Antibody Fv substitutions against a Streptomyces recombinase domain protein

The target is a resolvase/invertase-type recombinase catalytic domain-containing protein from Streptomyces.

Target sequence: MNDSLWGRLSAEGQQEVDRLIAAGRNVQAILVMRECATGLKPGIHECVDLLDWRFIALRQASDER

Starting Fv, numbered sequentially along each chain: VH: QVQLVQSGAEVKKPGASVKVSCKASGYTFDFHFIHWVRQAPGQGLEWMGRILYSFGYTKYAPRLQDRVTMTRDTSTSTVYMELSSLRSEDTAVYYCARYDYDLDDIDRSKIYWGQGTTVTVSS VL: DVVMTQSPLSLPVTLGQPASISCKSSQSLLDSDGISLLNWFQQRPGQSPRRLIYKASTRDSGVPDRFSGSGSGTDFTLKISRVEAEDVGVYYCMQSIYLPWTFGQGTRLEIK

Folding the sequences together gives this model.
């Protein structure tokens, strides 16, 4: 995961992705991943995989609270 | 209809800084990207960087990252590009371009261009 | 940085005749979905740039169908089927898959 698409986003980028997912703005979260990640622009399927992982992580964090 | 209006021409000395504004008029949504592209006289286009308007998140071209700063003021629908430690080779027309991506087709965008701002750096 | 190389750099064309501009990249422009992130821009004299083509072959909204793009990976072509007087200007290819985005040198199209 540290060399993954998630790790290619800054802390600010990660925060914005999570905020957009929590607000149900999935397409906008994918746009942040594609346009803001370092290195090669990620393909859409790679972004959807990250979205799914973060969605699950955010639900788990909400359930623990 | 989105229109981008840039600030007026600037004449600067080497070592100074310049701050160019790019103001959107018309109805504005908060999620879009603003890119800056410059063009030296008689030369091609150079991408300088971009800012995510809604959050202020930036990425700069590595050649310029130590001298360029992009900011936004959401209360005035304005984005700023500041270039410091100016050199004669920074003489160029500076363009802002707003990219509005289609939420139904993520690869599709609309691009709105500012009119350009001439910056002349001379001793 | 990805180097984008255009040819020719100067393209005099007789009005009504076709024009063709080549763009080659120093690296593949394919993303993991197999889409080439190659763009074509037009800059008329004294004006801001205008995108004509994105994803190598997709015309932007409002671009006349006499403009077409082709190619994949590293080799791309912009064609104008019948040059009109309003087509005078400089044409740039630009890759948008790697930061920084990089442009070709430009091809100046003139009516001879």
């Amino acid at each position: 995961m540290n060399d993954s698409l998630w790790g290619r986003l800054s802390a600010e980028g990660q925060q914005e992705v999570d905020r957009l997912i929590a607000a149900g703005r999935n397409v906008q979260a994918i746009l942040v991943m594609r346009e803001c990640a370092t290195g090669l622009k990620p393909g859409i399927h790679e972004c959807v995989d990250l979205l799914d992982w973060r969605f699950i992580a955010l639900r788990q964090a909400s359930d623990e609270r | 209809q989105v229109q981008l209006v840039q600030s007026g021409a600037e004449v600067k000395k080497p070592g100074a800084s310049v701050k160019v504004s790019c103001k959107a008029s018309g109805y504005t949504f908060d999620f879009h990207f603003i890119h800056w592209v410059r063009q030296a006289p008689g030369q091609g286009l150079e991408w300088m960087g971009r800012i995510l308007y809604s959050f202020g998140y930036t990425k700069y071209a590595p050649r310029l990252q130590d001298r360029v700063t992009m900011t936004r003021d959401t209360s005035t629908s304005t984005v700023y590009m500041e270039l410091s430690s100016l050199r004669s080779e920074d003489t160029a027309v500076y363009y802002c371009a707003r990219y509005d991506y289609d939420l139904d087709d993520i690869d599709r965008s609309k691009i709105y261009w500012g009119q350009g701002t001439t910056v002349t750096v001379s001793s | 940085d990805v180097v984008m190389t255009q040819s020719p750099l100067s393209l005099p064309v007789t009005l009504g005749q076709p024009a063709s501009i080549s763009c080659k990249s120093s690296q593949s422009l394919l993303d993991s979905d197999g889409i080439s992130l190659l763009n074509w821009f037009q800059q008329r004299p004294g004006q801001s740039p205008r995108r004509l083509i994105y994803k190598a072959s997709t015309r932007d909204s409002g671009v006349p169908d006499r403009f077409s793009g082709s190619g994949s990976g590293t080799d791309f072509t912009l064609k104008i089927s019948r040059v009109e007087a309003e087509d005078v200007g400089v044409y740039y290819c630009m890759q948008s898959i790697y930061l920084p985005w990089t442009f070709g040198q430009g091809t100046r199209l003139e009516i001879k």

All structures are computer models, and every effect on binding is predicted from them rather than measured.

The first design carries light-chain D33H, and the modelled interface deteriorates. Asp33 rests against target Gly43 and hydrogen-bonds to His45 and the Ile44 backbone. Histidine probably cannot reproduce this carboxylate's hydrogen bonds, although the variant yields no reliable pose to confirm that. The starting Fv remains the working design.

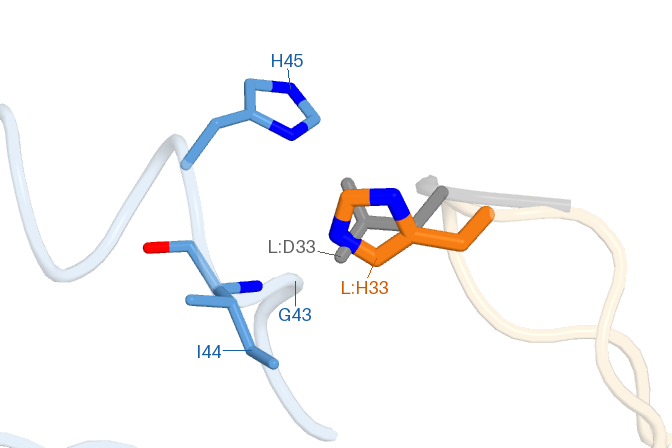
Light-chain D33H beside target Gly43, Ile44 and His45, with the old side chain gray, the new one orange and target residues blue. Throughout, dashed lines are the polar contacts of just the one model drawn; some don't hold up in repeat predictions, and the text doesn't count them.

With heavy-chain Y57I, the modelled interface improves greatly. Tyr57 contacts target Ser10 and Cys36, hydrogen-bonding to the serine, whereas Ile57 lies against Glu12. Heavy-chain Leu103 also gains contact with target Gln28. A compact aliphatic side chain apparently fits well enough to outweigh the lost hydrogen bond, and this becomes the working design.

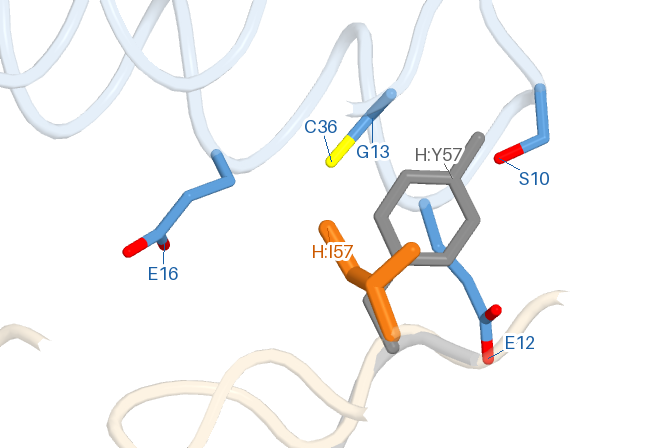
Heavy-chain Y57I among target Ser10, Glu12, Glu16 and Cys36.

Heavy-chain R108F leaves the modelled interface essentially unchanged. Neither side chain at this CDR-H3 position makes a lasting contact with the target, which may explain why the charge matters little. Arg108 stays.

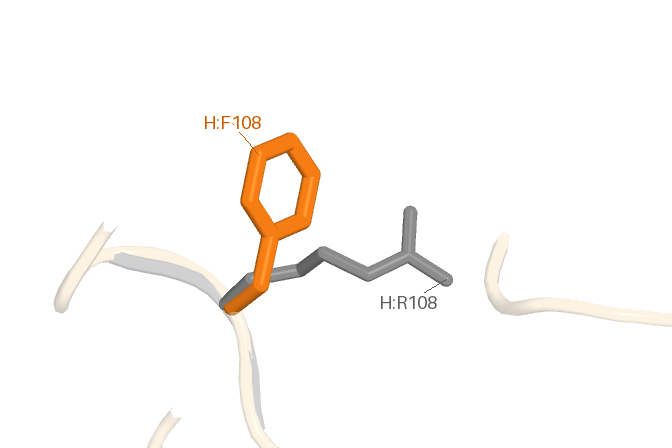
Heavy-chain R108F, with no target residue near enough to draw.

Combining heavy-chain F31V + light-chain D33F makes the modelled interface deteriorate sharply. In the working design, Phe31 covers target Gln28, Leu31 and Val32, while Asp33 supplies its hydrogen bonds. Valine offers less surface and phenylalanine has no polar group, but the variant cannot be placed with confidence, and the loss cannot be apportioned. Both substitutions are discarded.

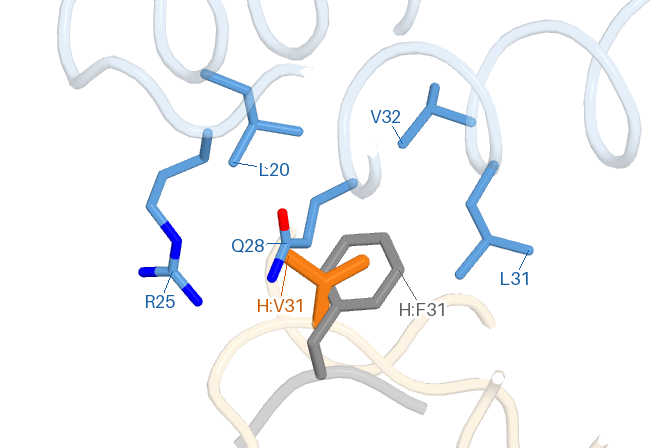
Heavy-chain F31V near target Gln28, Leu31 and Val32.

Under heavy-chain D30Q + light-chain Y98H, the modelled interface deteriorates markedly. Gln30 loses the salt bridge from Asp30 to target Arg25, and His98 only grazes target Leu40, where Tyr98 lies against both Gly39 and Leu40. Heavy-chain Phe55, Tyr101 and Leu103 also lose packing, although light-chain Asp31 gains a salt bridge to target Arg34. Either substitution could be responsible, and neither is kept.

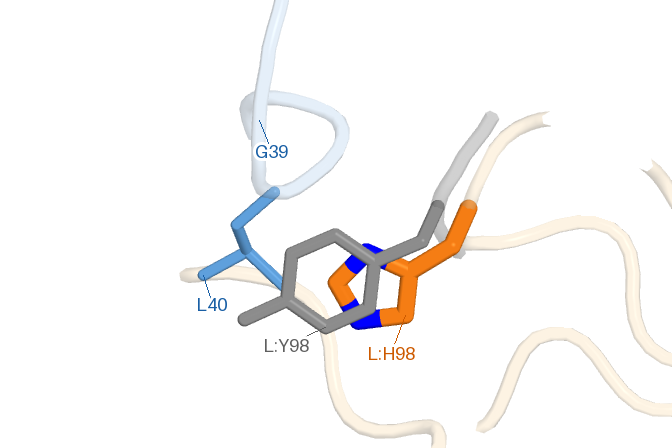
Light-chain Y98H beside target Gly39 and Leu40.

Light-chain Y98L improves the modelled interface. Leucine meets the same target loop residues as tyrosine, Gly39 and Leu40, while the backbone hydrogen bond from light-chain Ser96 to target Lys41 disappears. These contacts do not account for the gain, though an aliphatic side chain may nest better against Leu40. Leu98 is carried forward.

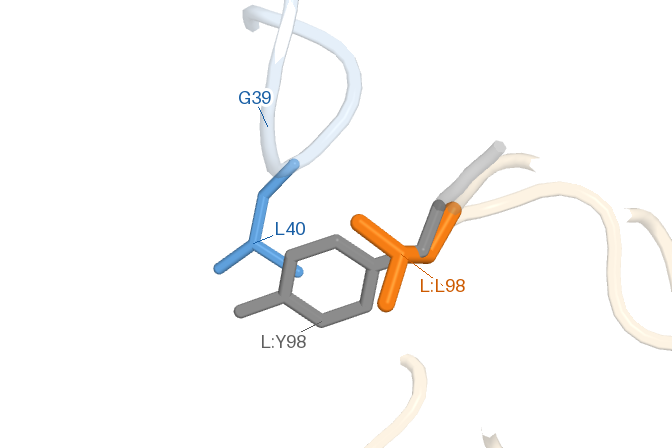
Light-chain Y98L beside target Gly39 and Leu40.

The next design introduces heavy-chain I34T + F55G, and the modelled interface improves. Position 34 has no stable target contact before or after. Phe55 lies across target Glu12, Gln15 and Glu16, whereas glycine scarcely reaches Glu16. Nearby, heavy-chain Ser54 gains a hydrogen bond to target Arg19, and Ile57 gains contact with target Glu16. Removing a ring from this polar helix face may let CDR-H2 settle, but neither substitution is tested alone. Both enter the working design.

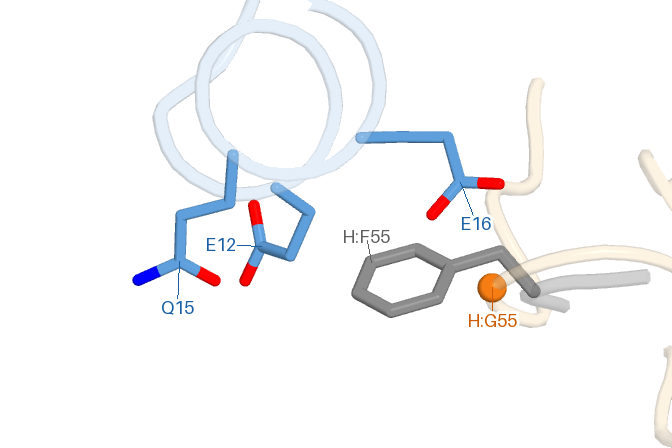
Heavy-chain F55G facing target Glu12, Gln15 and Glu16.

Heavy-chain S54D makes little difference to the modelled interface. Serine hydrogen-bonds to target Glu16 and Arg19, while aspartate forms a salt bridge with Arg19 but brings negative charge close to Glu16. Attraction and repulsion plausibly cancel. Heavy-chain Phe33 also loses contact with target Cys36, and Ser54 is retained.

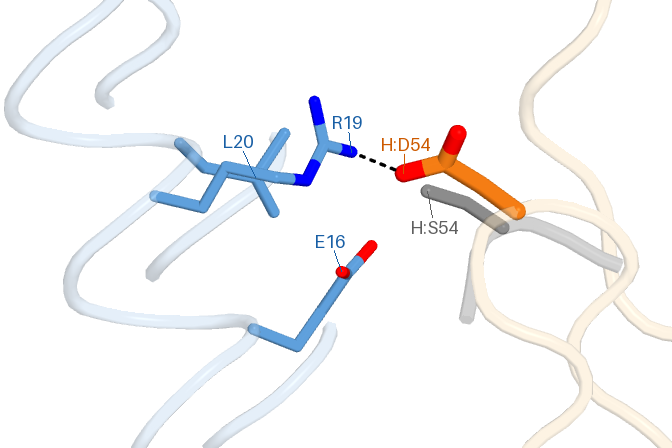
Heavy-chain S54D near target Glu16, Arg19 and Leu20.

With heavy-chain L52V + L103D, the modelled interface holds steady. Position 52 is marginal in either form, and Asp103 only brushes target Val27 and Gln28, against which leucine packs. Target Glu35 exchanges heavy-chain partners, losing Tyr101 but gaining a hydrogen bond from His35 and a salt bridge with Arg50, which may offset the lost packing. The pair is not adopted.

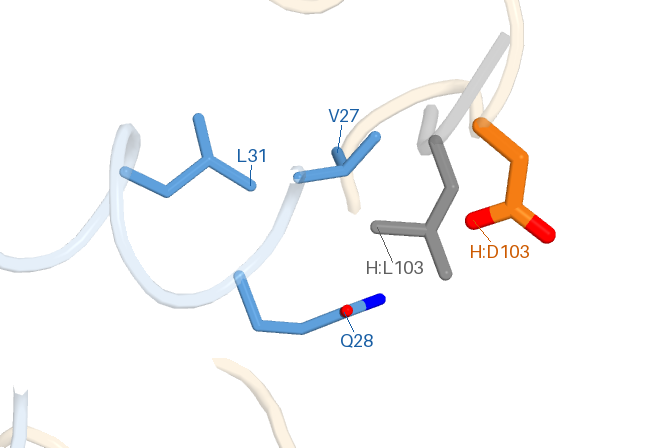
Heavy-chain L103D near target Val27, Gln28 and Leu31.

Light-chain S96N has no appreciable effect on the modelled interface. Both small polar residues merely skim target Lys41, so there seems little to gain or lose. The working design keeps serine.

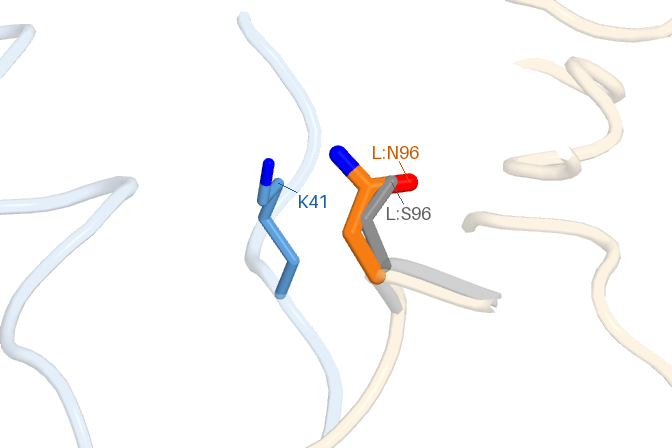
Light-chain S96N beside target Lys41.

After heavy-chain L103V, the modelled interface is much as before. The shorter valine largely withdraws from target Val27 and Gln28, while heavy-chain Ile106 picks up target Val27 and Ile30, perhaps compensating along the same helix. Leu103 remains.

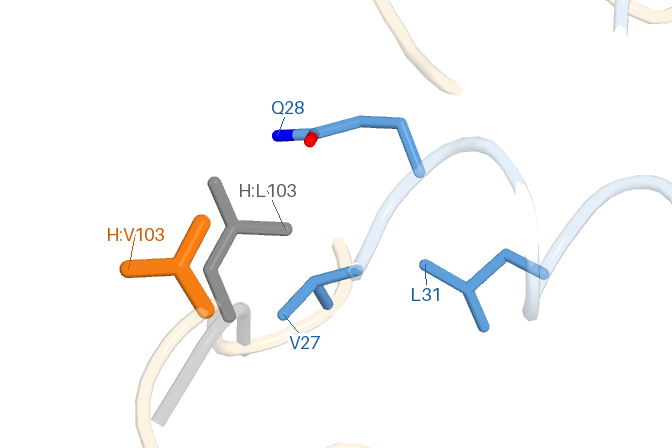
Heavy-chain L103V near target Val27, Gln28 and Leu31.

Heavy-chain Y101F leaves the modelled interface about level. The ring still packs against target Leu31 and Glu35 but no longer hydrogen-bonds to the glutamate, and heavy-chain Phe33 loses target Cys36. The hydroxyl appears dispensable, but the substitution is not carried forward.

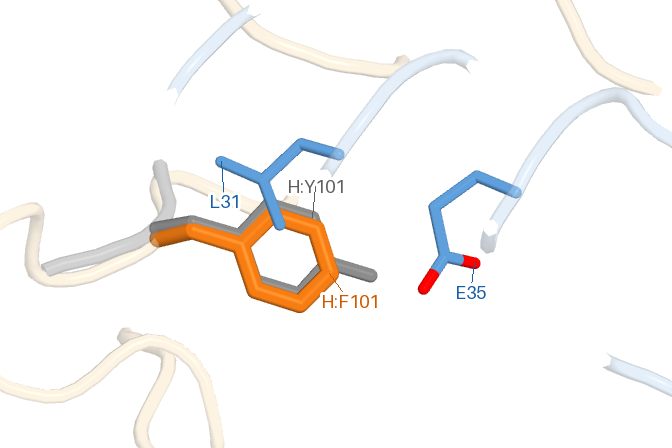
Heavy-chain Y101F beside target Leu31 and Glu35.

When heavy-chain I57Y restores the starting residue, the modelled interface deteriorates. Tyrosine keeps contact with target Glu16 but not Glu12, and heavy-chain Ser54 loses its hydrogen bond to target Arg19. Added packing by heavy-chain Ile106 evidently does not compensate. Isoleucine, now preferred in two backgrounds, stays.

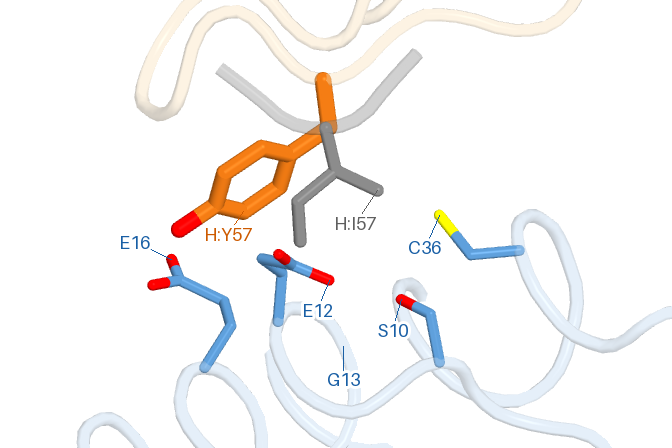
Heavy-chain I57Y among target Ser10, Glu12, Glu16 and Cys36.

With heavy-chain G55R, the modelled interface neither improves nor deteriorates noticeably. Where glycine hardly touches the target, arginine hydrogen-bonds to Gln15 and forms a salt bridge with Glu16. However, heavy-chain Asp30, Ser54 and Ile57 lose their contacts with target Arg25, Arg19 and Glu16, respectively. A long polar side chain thus seems to trade one set of interactions for another, and Gly55 is kept.

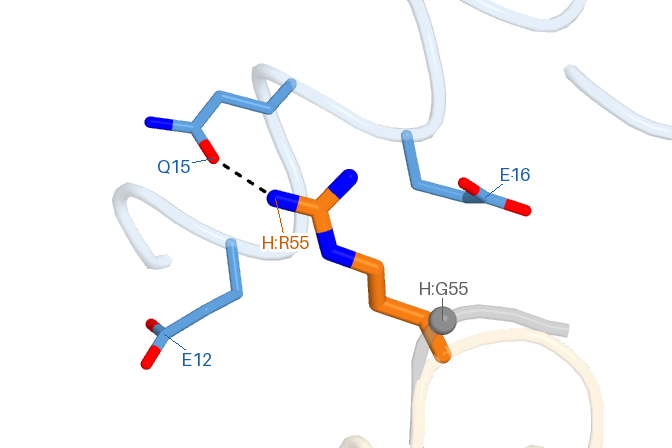
Heavy-chain G55R facing target Glu12, Gln15 and Glu16.

Heavy-chain Y101N produces no clear change in the modelled interface. Asparagine retains contact with target Leu31 but gives up Glu35. Elsewhere in the heavy chain, Phe31 gains target Leu20 and Ile106 gains target Val27, while Leu103 loses target Gln28. Even the ring appears replaceable, though Tyr101 stays.

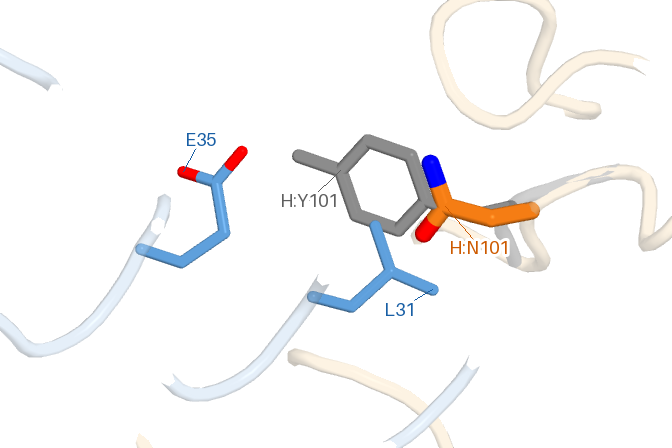
Heavy-chain Y101N beside target Leu31 and Glu35.

The best design overall combines heavy-chain I34T + F55G + Y57I with light-chain Y98L. Its interface is modelled with confidence and improves greatly on that of the starting Fv.

Final sequence: VH: QVQLVQSGAEVKKPGASVKVSCKASGYTFDFHFTHWVRQAPGQGLEWMGRILYSGGITKYAPRLQDRVTMTRDTSTSTVYMELSSLRSEDTAVYYCARYDYDLDDIDRSKIYWGQGTTVTVSS VL: DVVMTQSPLSLPVTLGQPASISCKSSQSLLDSDGISLLNWFQQRPGQSPRRLIYKASTRDSGVPDRFSGSGSGTDFTLKISRVEAEDVGVYYCMQSILLPWTFGQGTRLEIK

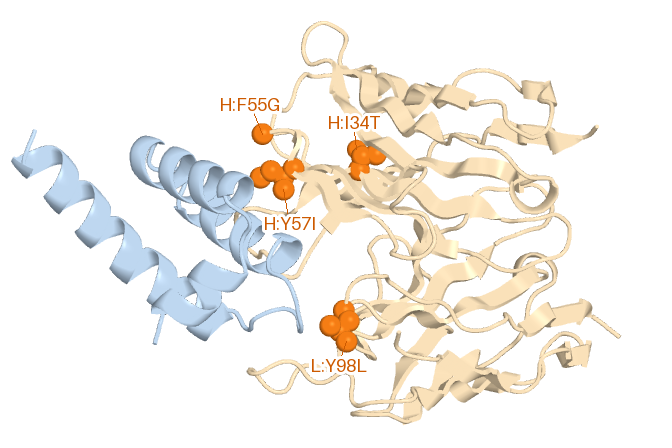
The final complex, with the target pale blue, the binder pale orange and side chains that differ from the start as orange spheres.

The predictions favor aliphatic side chains over tyrosine at two sites: heavy-chain Ile57 against target Glu12 and Glu16, and light-chain Leu98 against target Gly39 and Leu40. At heavy-chain position 55, glycine paired with Thr34 is preferred to the starting combination, and arginine does about as well as glycine.

They also favor preserving light-chain Asp33 for its hydrogen bonds to target Ile44 and His45, and avoiding ring-bearing replacements there. Aromatic heavy-chain Phe31 over target Leu31 and Val32, and acidic heavy-chain Asp30 opposite target Arg25, seem worth keeping, although the evidence comes only from paired substitutions, as does the case against light-chain His98. Heavy-chain Phe33, Arg50, Ile106 and Asp107 and light-chain Ser32, Leu37 and Ile97 also form the modelled interface but are never varied. Heavy-chain positions 54, 101 and 103 tolerate the alternatives tried, and an added salt bridge brings no predicted benefit where it comes with a nearby like charge or the loss of existing contacts.